The target is a bacterial transcriptional activator domain-containing protein from Gammaproteobacteria.

Target sequence: MFAEHLKALDLARDGQWEASHEIVQAHSDSFSSLIHAYLHRVEGDQSNAAYWYRRADEEVCQLSPEAELLSLYERCAQAGI

Starting nanobody, numbered sequentially along the chain: QVQLQESGGGLVQAGSSLRLACAATGSDFSKYIFGWYRQAPGKQRGMVAIIVPEDFTVYADSVKGRFTISRDNAKNTVYLQMNSLKPEDTATYYCHALDTSLYYSSSSEAEYWGQGTQVTVSS

All structures here are computed, and every effect described comes from a prediction of the interface, not from a measurement.

## Variant 1: L98Y

Leu98, in the binder's CDR3, packs against Ala67 on a target helix. With tyrosine in its place, the modelled interface deteriorates. The variant has no reliable pose, so its contacts cannot be read, but a rigid phenol ring may be too bulky for this spot. The starting design remains the running best.

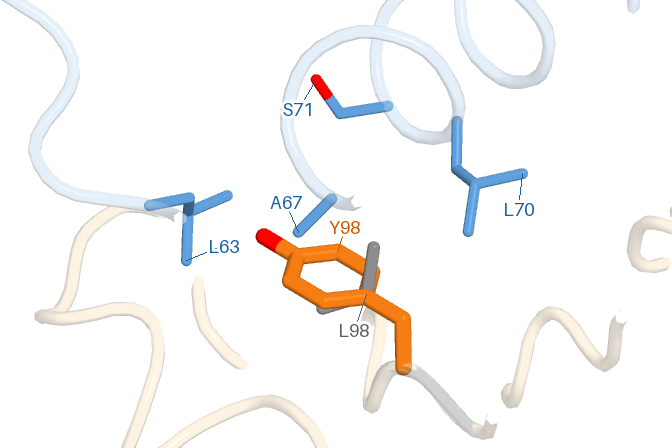
L98Y laid onto the earlier design's pose near target Leu63, Ala67, Leu70 and Ser71, with the old side chain gray, the new one orange and target residues blue. Dashes in these pictures mark polar contacts in a single prediction; the text follows the consensus of the predictions, so the two can differ.

## Variant 2: Y103W

The binder's Tyr103, also in CDR3, rests on target Ser71 and hydrogen-bonds to Glu74. Exchanging it for tryptophan leaves the modelled interaction about as strong as before. The indole keeps the Ser71 contact and reaches Arg75 but makes no bond to Glu74, so added packing may offset the lost polar contact. Tyrosine is retained.

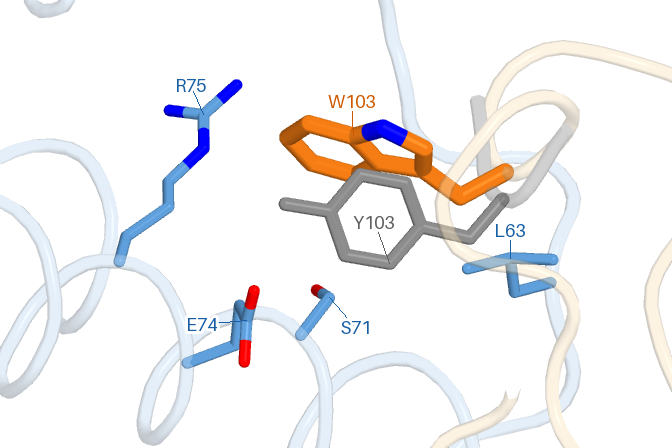
Y103W with target Leu63, Ser71, Glu74 and Arg75.

## Variant 3: E111L

Glu111 of CDR3 forms a hydrogen bond with Ser64, in a target loop. Replacing it with leucine is predicted to weaken binding. No dependable pose emerges, though a hydrocarbon side chain cannot accept the bond that the carboxylate did, which is a likely cause. The glutamate stays.

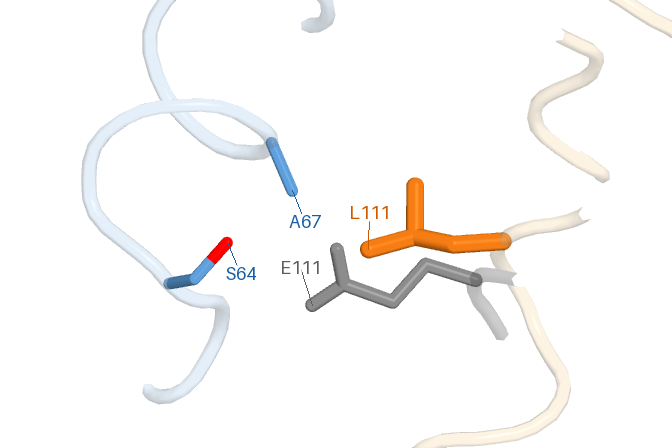
E111L beside target Ser64 and Ala67.

## Variant 4: L98I/S105R

Two CDR3 residues change: Leu98, which touches target Ala67, and Ser105, which only grazes target Leu63. The pair is expected to hurt, and the complex cannot be modelled with confidence. Isoleucine branches closer to the backbone than leucine, and arginine adds length and charge. Either could disturb the loop, and neither is kept.

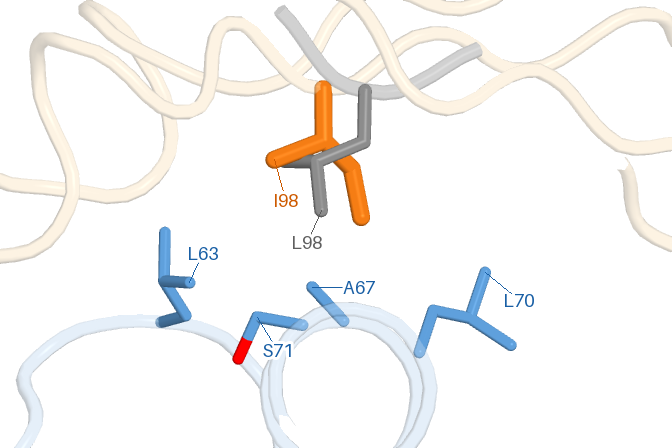
The L98I replacement among target Leu63, Ala67, Leu70 and Ser71.

## Variant 5: V58W/Y103F

Val58 in the binder's CDR2 lies against target Arg13 and Tyr73, while Tyr103 contacts Ser71 and bonds to Glu74. Together, these replacements are predicted to destabilize the complex. The placement of the binder becomes uncertain, so crowding by the tryptophan cannot be told apart from loss of the tyrosine hydroxyl. The starting design is still the running best.

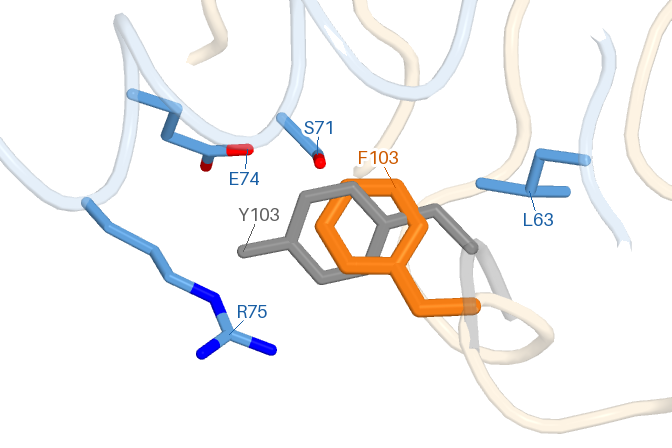
The Y103F replacement near target Leu63, Ser71, Glu74 and Arg75.

## Variant 6: Y59F/T100V

Tyr59 of CDR2 hydrogen-bonds through its backbone to target Arg13, and Thr100 of CDR3 packs on target Glu74. Each replacement removes a hydroxyl while largely preserving shape. The modelled interface improves, and this variant becomes the running best.

Phe59 keeps the backbone bond, which needs no particular side chain, and Val100 still touches Glu74. Elsewhere, binder Glu54 reaches target Ile81 and binder Leu98 reaches Leu63, while Tyr103 loses its bond to Glu74. These shifts do not clearly explain the gain, and neither replacement can claim it alone.

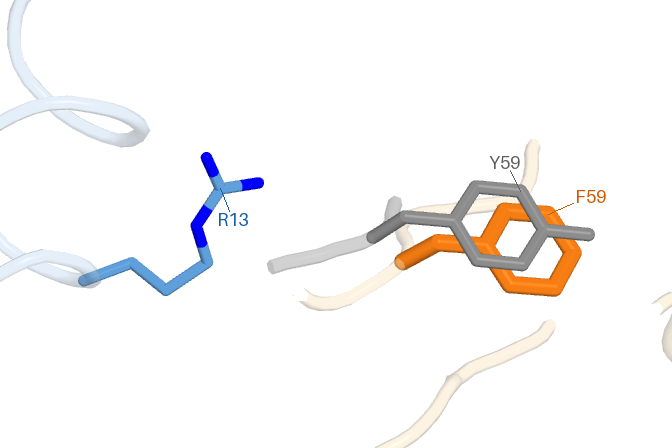
The Y59F replacement next to target Arg13.

## Variant 7: E111L

In the new running best, binder Glu111 still hydrogen-bonds to target Ser64. Leucine is introduced again, and the modelled interaction gets much weaker, once more without a trustworthy pose. The same direction of effect in two backgrounds suggests that this site needs a polar partner. The replacement is dropped.

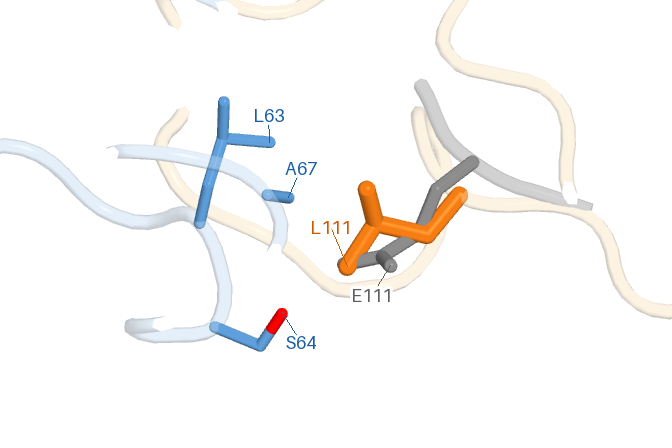
E111L laid onto the earlier design's pose, with target Leu63, Ser64 and Ala67.

## Variant 8: I33V/V58P

Ile33 in CDR1 packs against target Leu70 and Glu74, and Val58 against Arg13 and Tyr73. This combination is predicted to weaken binding and is not carried forward. Val33 keeps both neighbors, whereas Pro58 touches only Tyr73. New hydrogen bonds from binder Tyr37 and Asp61 to target Glu66 and Asp14 do not make up the difference. Thinner packing at position 33 or proline's constraint on the backbone could be responsible.

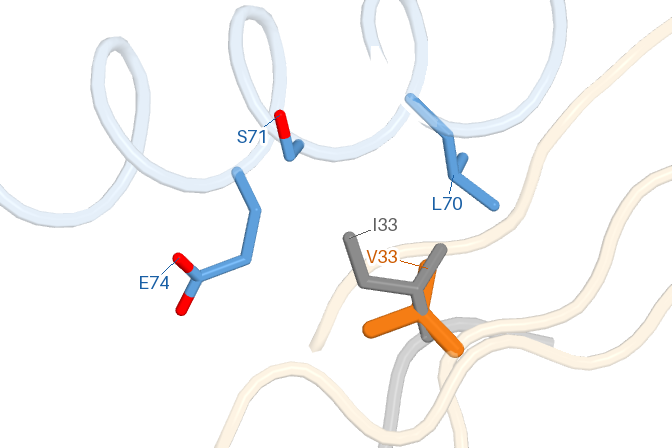
The I33V replacement facing target Leu70, Ser71 and Glu74.

## Variant 9: V58E/Y104R

Binder Val58 again starts between target Arg13 and Tyr73. In CDR3, Tyr104 hydrogen-bonds to the target's Glu58 and Arg75 and packs on its Glu59. With both replaced by charged residues, the modelled interface deteriorates.

The binder's new Glu58 forms a salt bridge with Arg13 but also sits close to the target's Asp10. Arg104 gives up the tyrosine's hydrogen bonds and lies against Arg75. Each new charge thus meets a like charge, which may outweigh the salt bridge. The running best is unchanged.

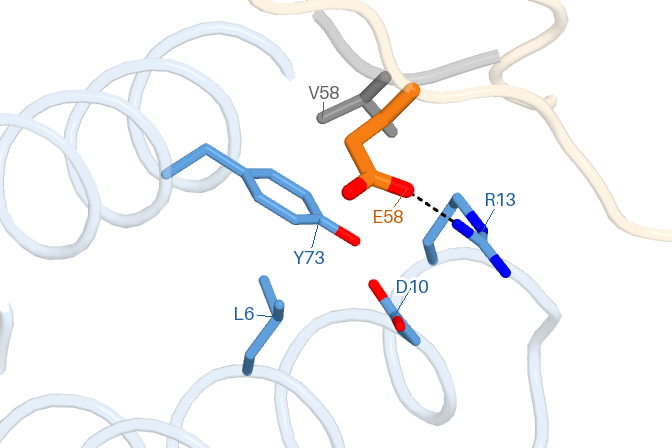
The V58E replacement with target Leu6, Asp10, Arg13 and Tyr73.

## Variant 10: V58D/S107F

Aspartate replaces Val58 beside target Arg13 and Tyr73, and phenylalanine replaces CDR3 Ser107, which only brushes Gln62, Leu63 and Ser64. The variant is predicted to destabilize the complex severely and yields no credible pose. An acid near target Asp10 is again a suspect, but so is a large ring beside the target loop. Both replacements are set aside.

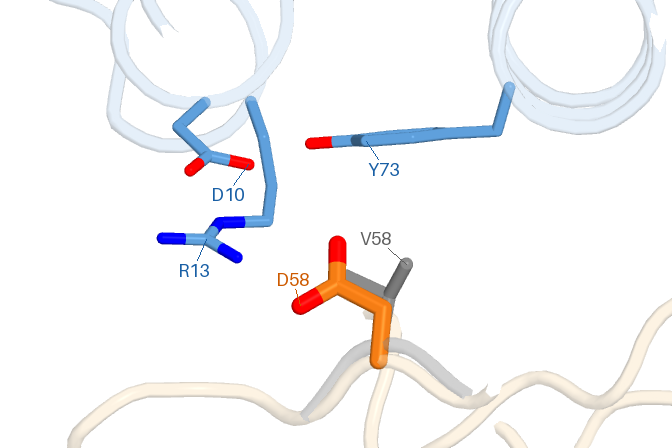
The V58D replacement laid onto the earlier design's pose, near target Asp10, Arg13 and Tyr73.

## Variant 11: H96L

His96, at the base of CDR3, makes only glancing contact with target Leu70. With leucine here, the modelled interaction gets much stronger, and the variant becomes the running best.

Leu96 packs on both Ala67 and Leu70, nonpolar side chains on one face of a target helix. An aliphatic group probably fits this patch better than a polar imidazole, which is costly to bury. The surroundings adjust as well: binder Tyr37 bonds to the backbone of Glu66, Asp61 bonds through its own backbone to Asp14, and Glu111 settles against Ser64. Binder Glu54 no longer lies close to the like-charged Glu74.

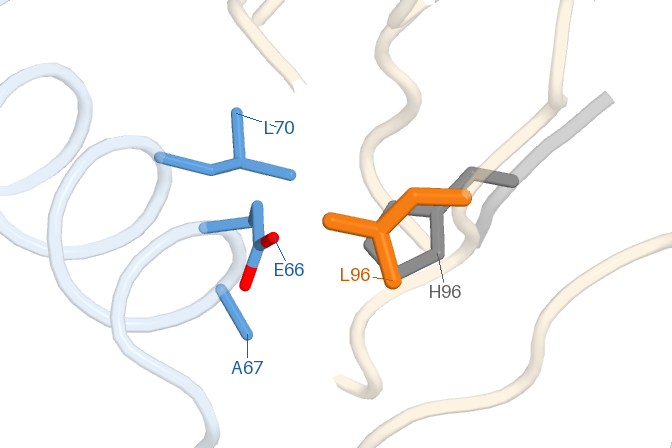
H96L with target Glu66, Ala67 and Leu70.

## Variant 12: E111V

Binder Glu111 now hydrogen-bonds to both the side chain and the backbone of target Ser64, and packs on Ser64 and Ala67. Valine at this position is expected to hurt badly. It retains only the Ala67 contact, and farther away binder Met47 loses Leu69 and Tyr73, while Val58 loses Arg13. The glutamate, which is kept, appears to be an anchor that helps seat the whole nanobody.

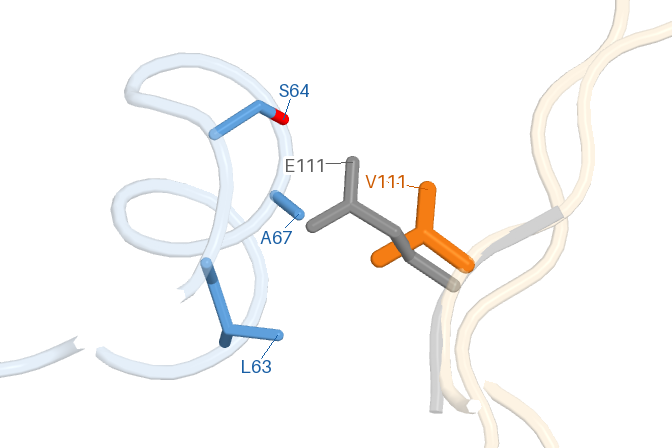
E111V beside target Leu63, Ser64 and Ala67.

## Variant 13: V52Q/Y104D

Val52 of CDR2 packs on target Glu74, and Tyr104 at this stage packs on Arg75. The modelled interface deteriorates sharply when the two are replaced. Gln52 still touches Glu74, but Asp104 finds no steady partner, despite a charge that might seem to suit Arg75. The salt bridge from binder Arg45 to target Glu66 also disappears. Loss of the aromatic ring may matter, although the glutamine could share the blame. Neither is adopted.

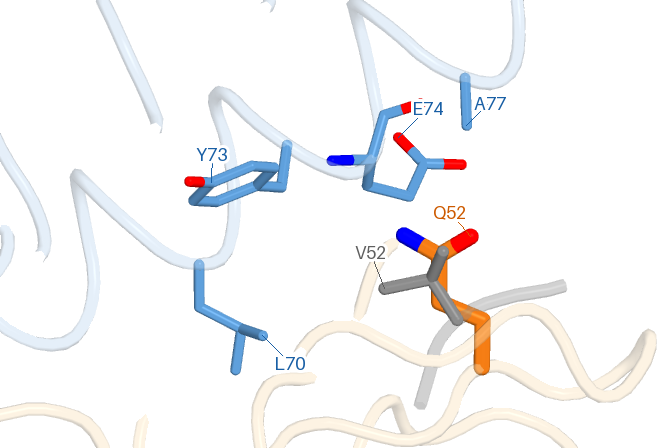
The V52Q replacement among target Leu70, Tyr73, Glu74 and Ala77.

## Variant 14: L98M/Y103I

Binder Leu98 now contacts target Leu63, Leu70 and Ser71, while Tyr103 rests on Ser71 and has regained its bond to Glu74. Replacing both makes little difference to the predicted binding. Met98 covers Leu63, Ala67 and Leu70, and Ile103 packs on Ser71 and Glu74 without a hydrogen bond. Flexible methionine may adapt where tyrosine would not, and position 103 again seems able to do without that bond. The running best stands.

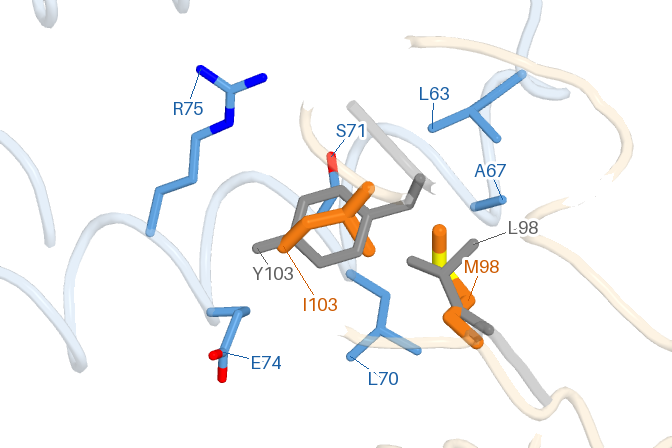
L98M/Y103I with target Leu63, Ala67, Leu70, Ser71, Glu74 and Arg75.

## Variant 15: S106N/E111V

Ser106 of CDR3 packs on target Gln62, and Glu111 holds its hydrogen bonds to Ser64. This pair is predicted to weaken binding greatly and is discarded. Asn106 adds hydrogen bonds to the backbone of Val60 and Gln62, but Val111 only packs on Leu63 and Ala67. Since E111V alone is similarly damaging, it is the probable cause, and new bonds elsewhere along the target loop do not rescue it.

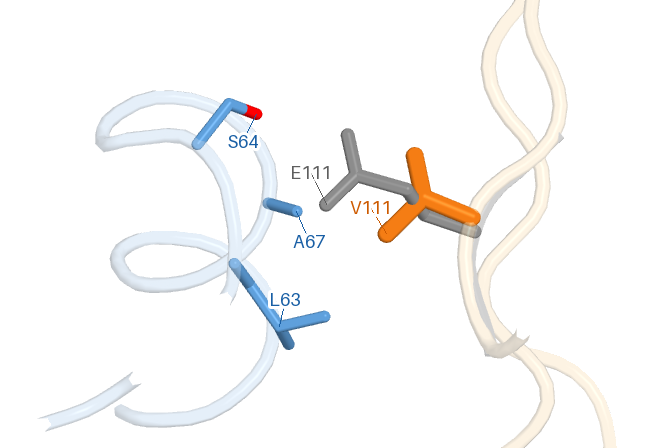
The E111V replacement near target Leu63, Ser64 and Ala67.

## Variant 16: V52I

Binder Val52, which touches target Glu74, is lengthened by one carbon. The modelled interface is essentially unchanged in quality. Ile52 reaches Tyr73 as well as Glu74, so there seems to be room for the larger group but little reward for it alone. The running best keeps valine.

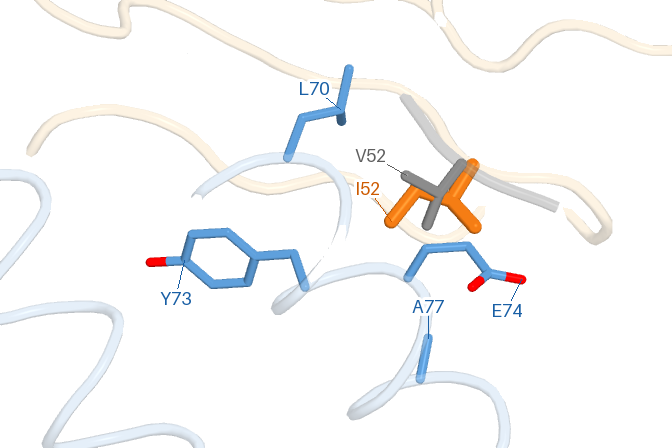
V52I with target Leu70, Tyr73, Glu74 and Ala77.

## Variant 17: V52I/V58R

The replacement of Val52, next to target Glu74, is now combined with arginine in place of Val58, which packs on Arg13 and Tyr73. The pair is predicted to stabilize the complex and becomes the running best.

Arg58 forms a salt bridge with target Asp10 and packs on Leu6 and Tyr73, while Ile52 spans Leu70, Tyr73 and Glu74. Because V52I alone has little effect, the arginine likely supplies the gain, perhaps with help from the isoleucine. Its long chain can preserve packing while carrying a positive charge to Asp10, apparently outweighing the nearness of target Arg13. This agrees with the poorer predictions for both variants with an acid here.

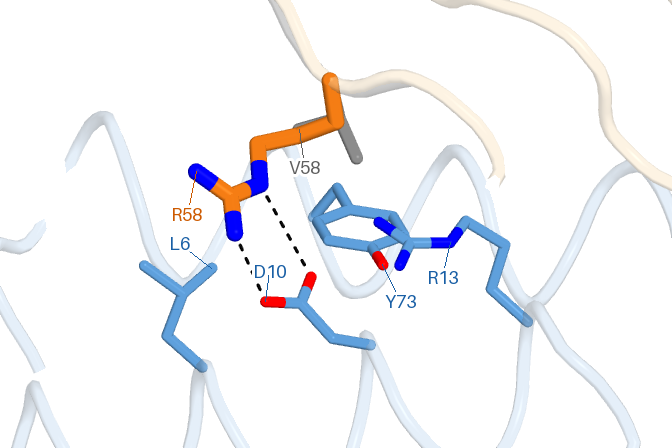
The V58R replacement with target Leu6, Asp10, Arg13 and Tyr73.

## Variant 18: F59Y/L96H

Two binder positions return to their starting residues: Phe59, whose backbone bonds to target Arg13, and Leu96, which packs on Ala67 and Leu70. The modelled interaction gets far weaker. Tyr59 preserves the backbone bond, but His96 loses Leu70, and the bonds from binder Tyr37 to Glu66 and Asp61 to Asp14 vanish. This largely mirrors H96L, pointing to position 96 as the main cause. Phe59 and Leu96 stay.

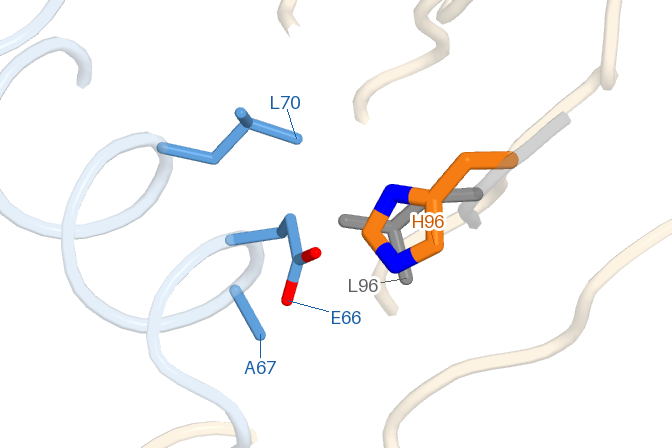
The L96H replacement beside target Glu66, Ala67 and Leu70.

## Variant 19: L96V/Y104E

Binder Leu96, on target Ala67 and Leu70, is shortened to valine, and Tyr104, on Arg75, becomes glutamate. The combination is expected to hurt and is not kept. Val96 scarcely reaches Leu70, Glu104 hardly meets Arg75, and binder Met47 and Ile52 also lose Leu70. Position 96 may need reach as well as nonpolar character, though the loss of Tyr104 could also contribute.

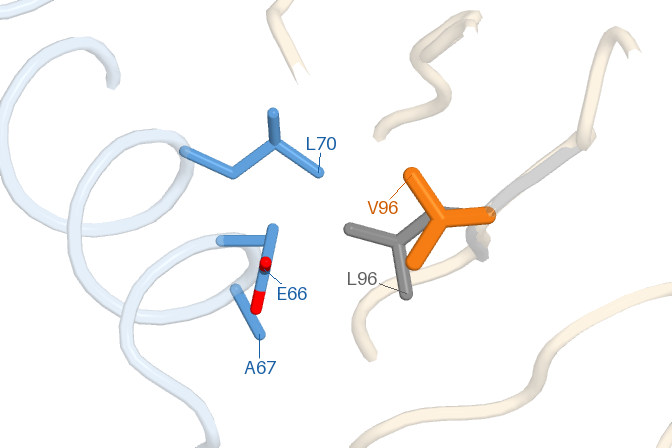
The L96V replacement near target Glu66, Ala67 and Leu70.

## What the target favors

The overall best is variant 17, which carries V52I/V58R/Y59F/H96L/T100V. Its interface is modelled with confidence, and it is predicted to bind much more strongly than the starting nanobody.

Final sequence: QVQLQESGGGLVQAGSSLRLACAATGSDFSKYIFGWYRQAPGKQRGMVAIIIPEDFTRFADSVKGRFTISRDNAKNTVYLQMNSLKPEDTATYYCLALDVSLYYSSSSEAEYWGQGTQVTVSS

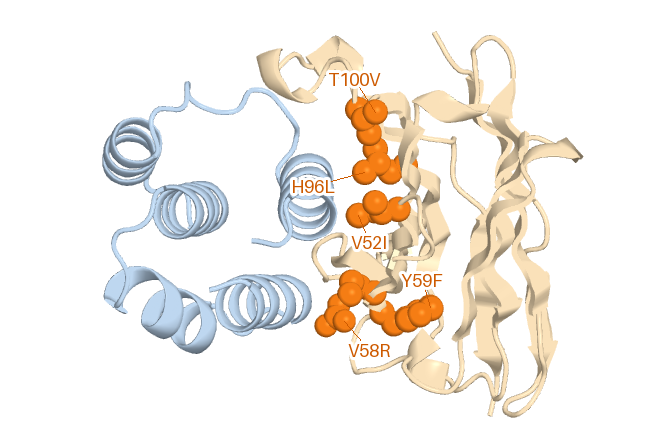
The whole final complex, with the target pale blue, the binder pale orange and side chains that differ from the start as orange spheres.

The predictions favor nonpolar packing along the target helix bearing Ala67, Leu70, Tyr73 and Glu74. Leucine at binder position 96 gives the clearest gain, supported by Ile33, Met47, Ile50, Ile52, Phe56 and Leu98. Position 52 accepts valine or isoleucine, position 98 suits leucine or possibly methionine, and position 103 tolerates other large hydrophobic side chains. Phe59 and Val100 are favored as a pair, for reasons that remain unclear.

Around this core, the predictions favor well-placed polar groups: glutamate at binder position 111 for target Ser64, and arginine at 58 for Asp10. Framework Arg45 and Asp61 supply salt bridges to Glu66 and Arg13, although their importance is untested.

The clearest things to avoid are a nonpolar residue at 111, histidine at 96 and tyrosine at 98. On the less direct evidence of paired replacements, the predictions also disfavor valine at 96, an acid at 58 and a charged residue in place of Tyr104.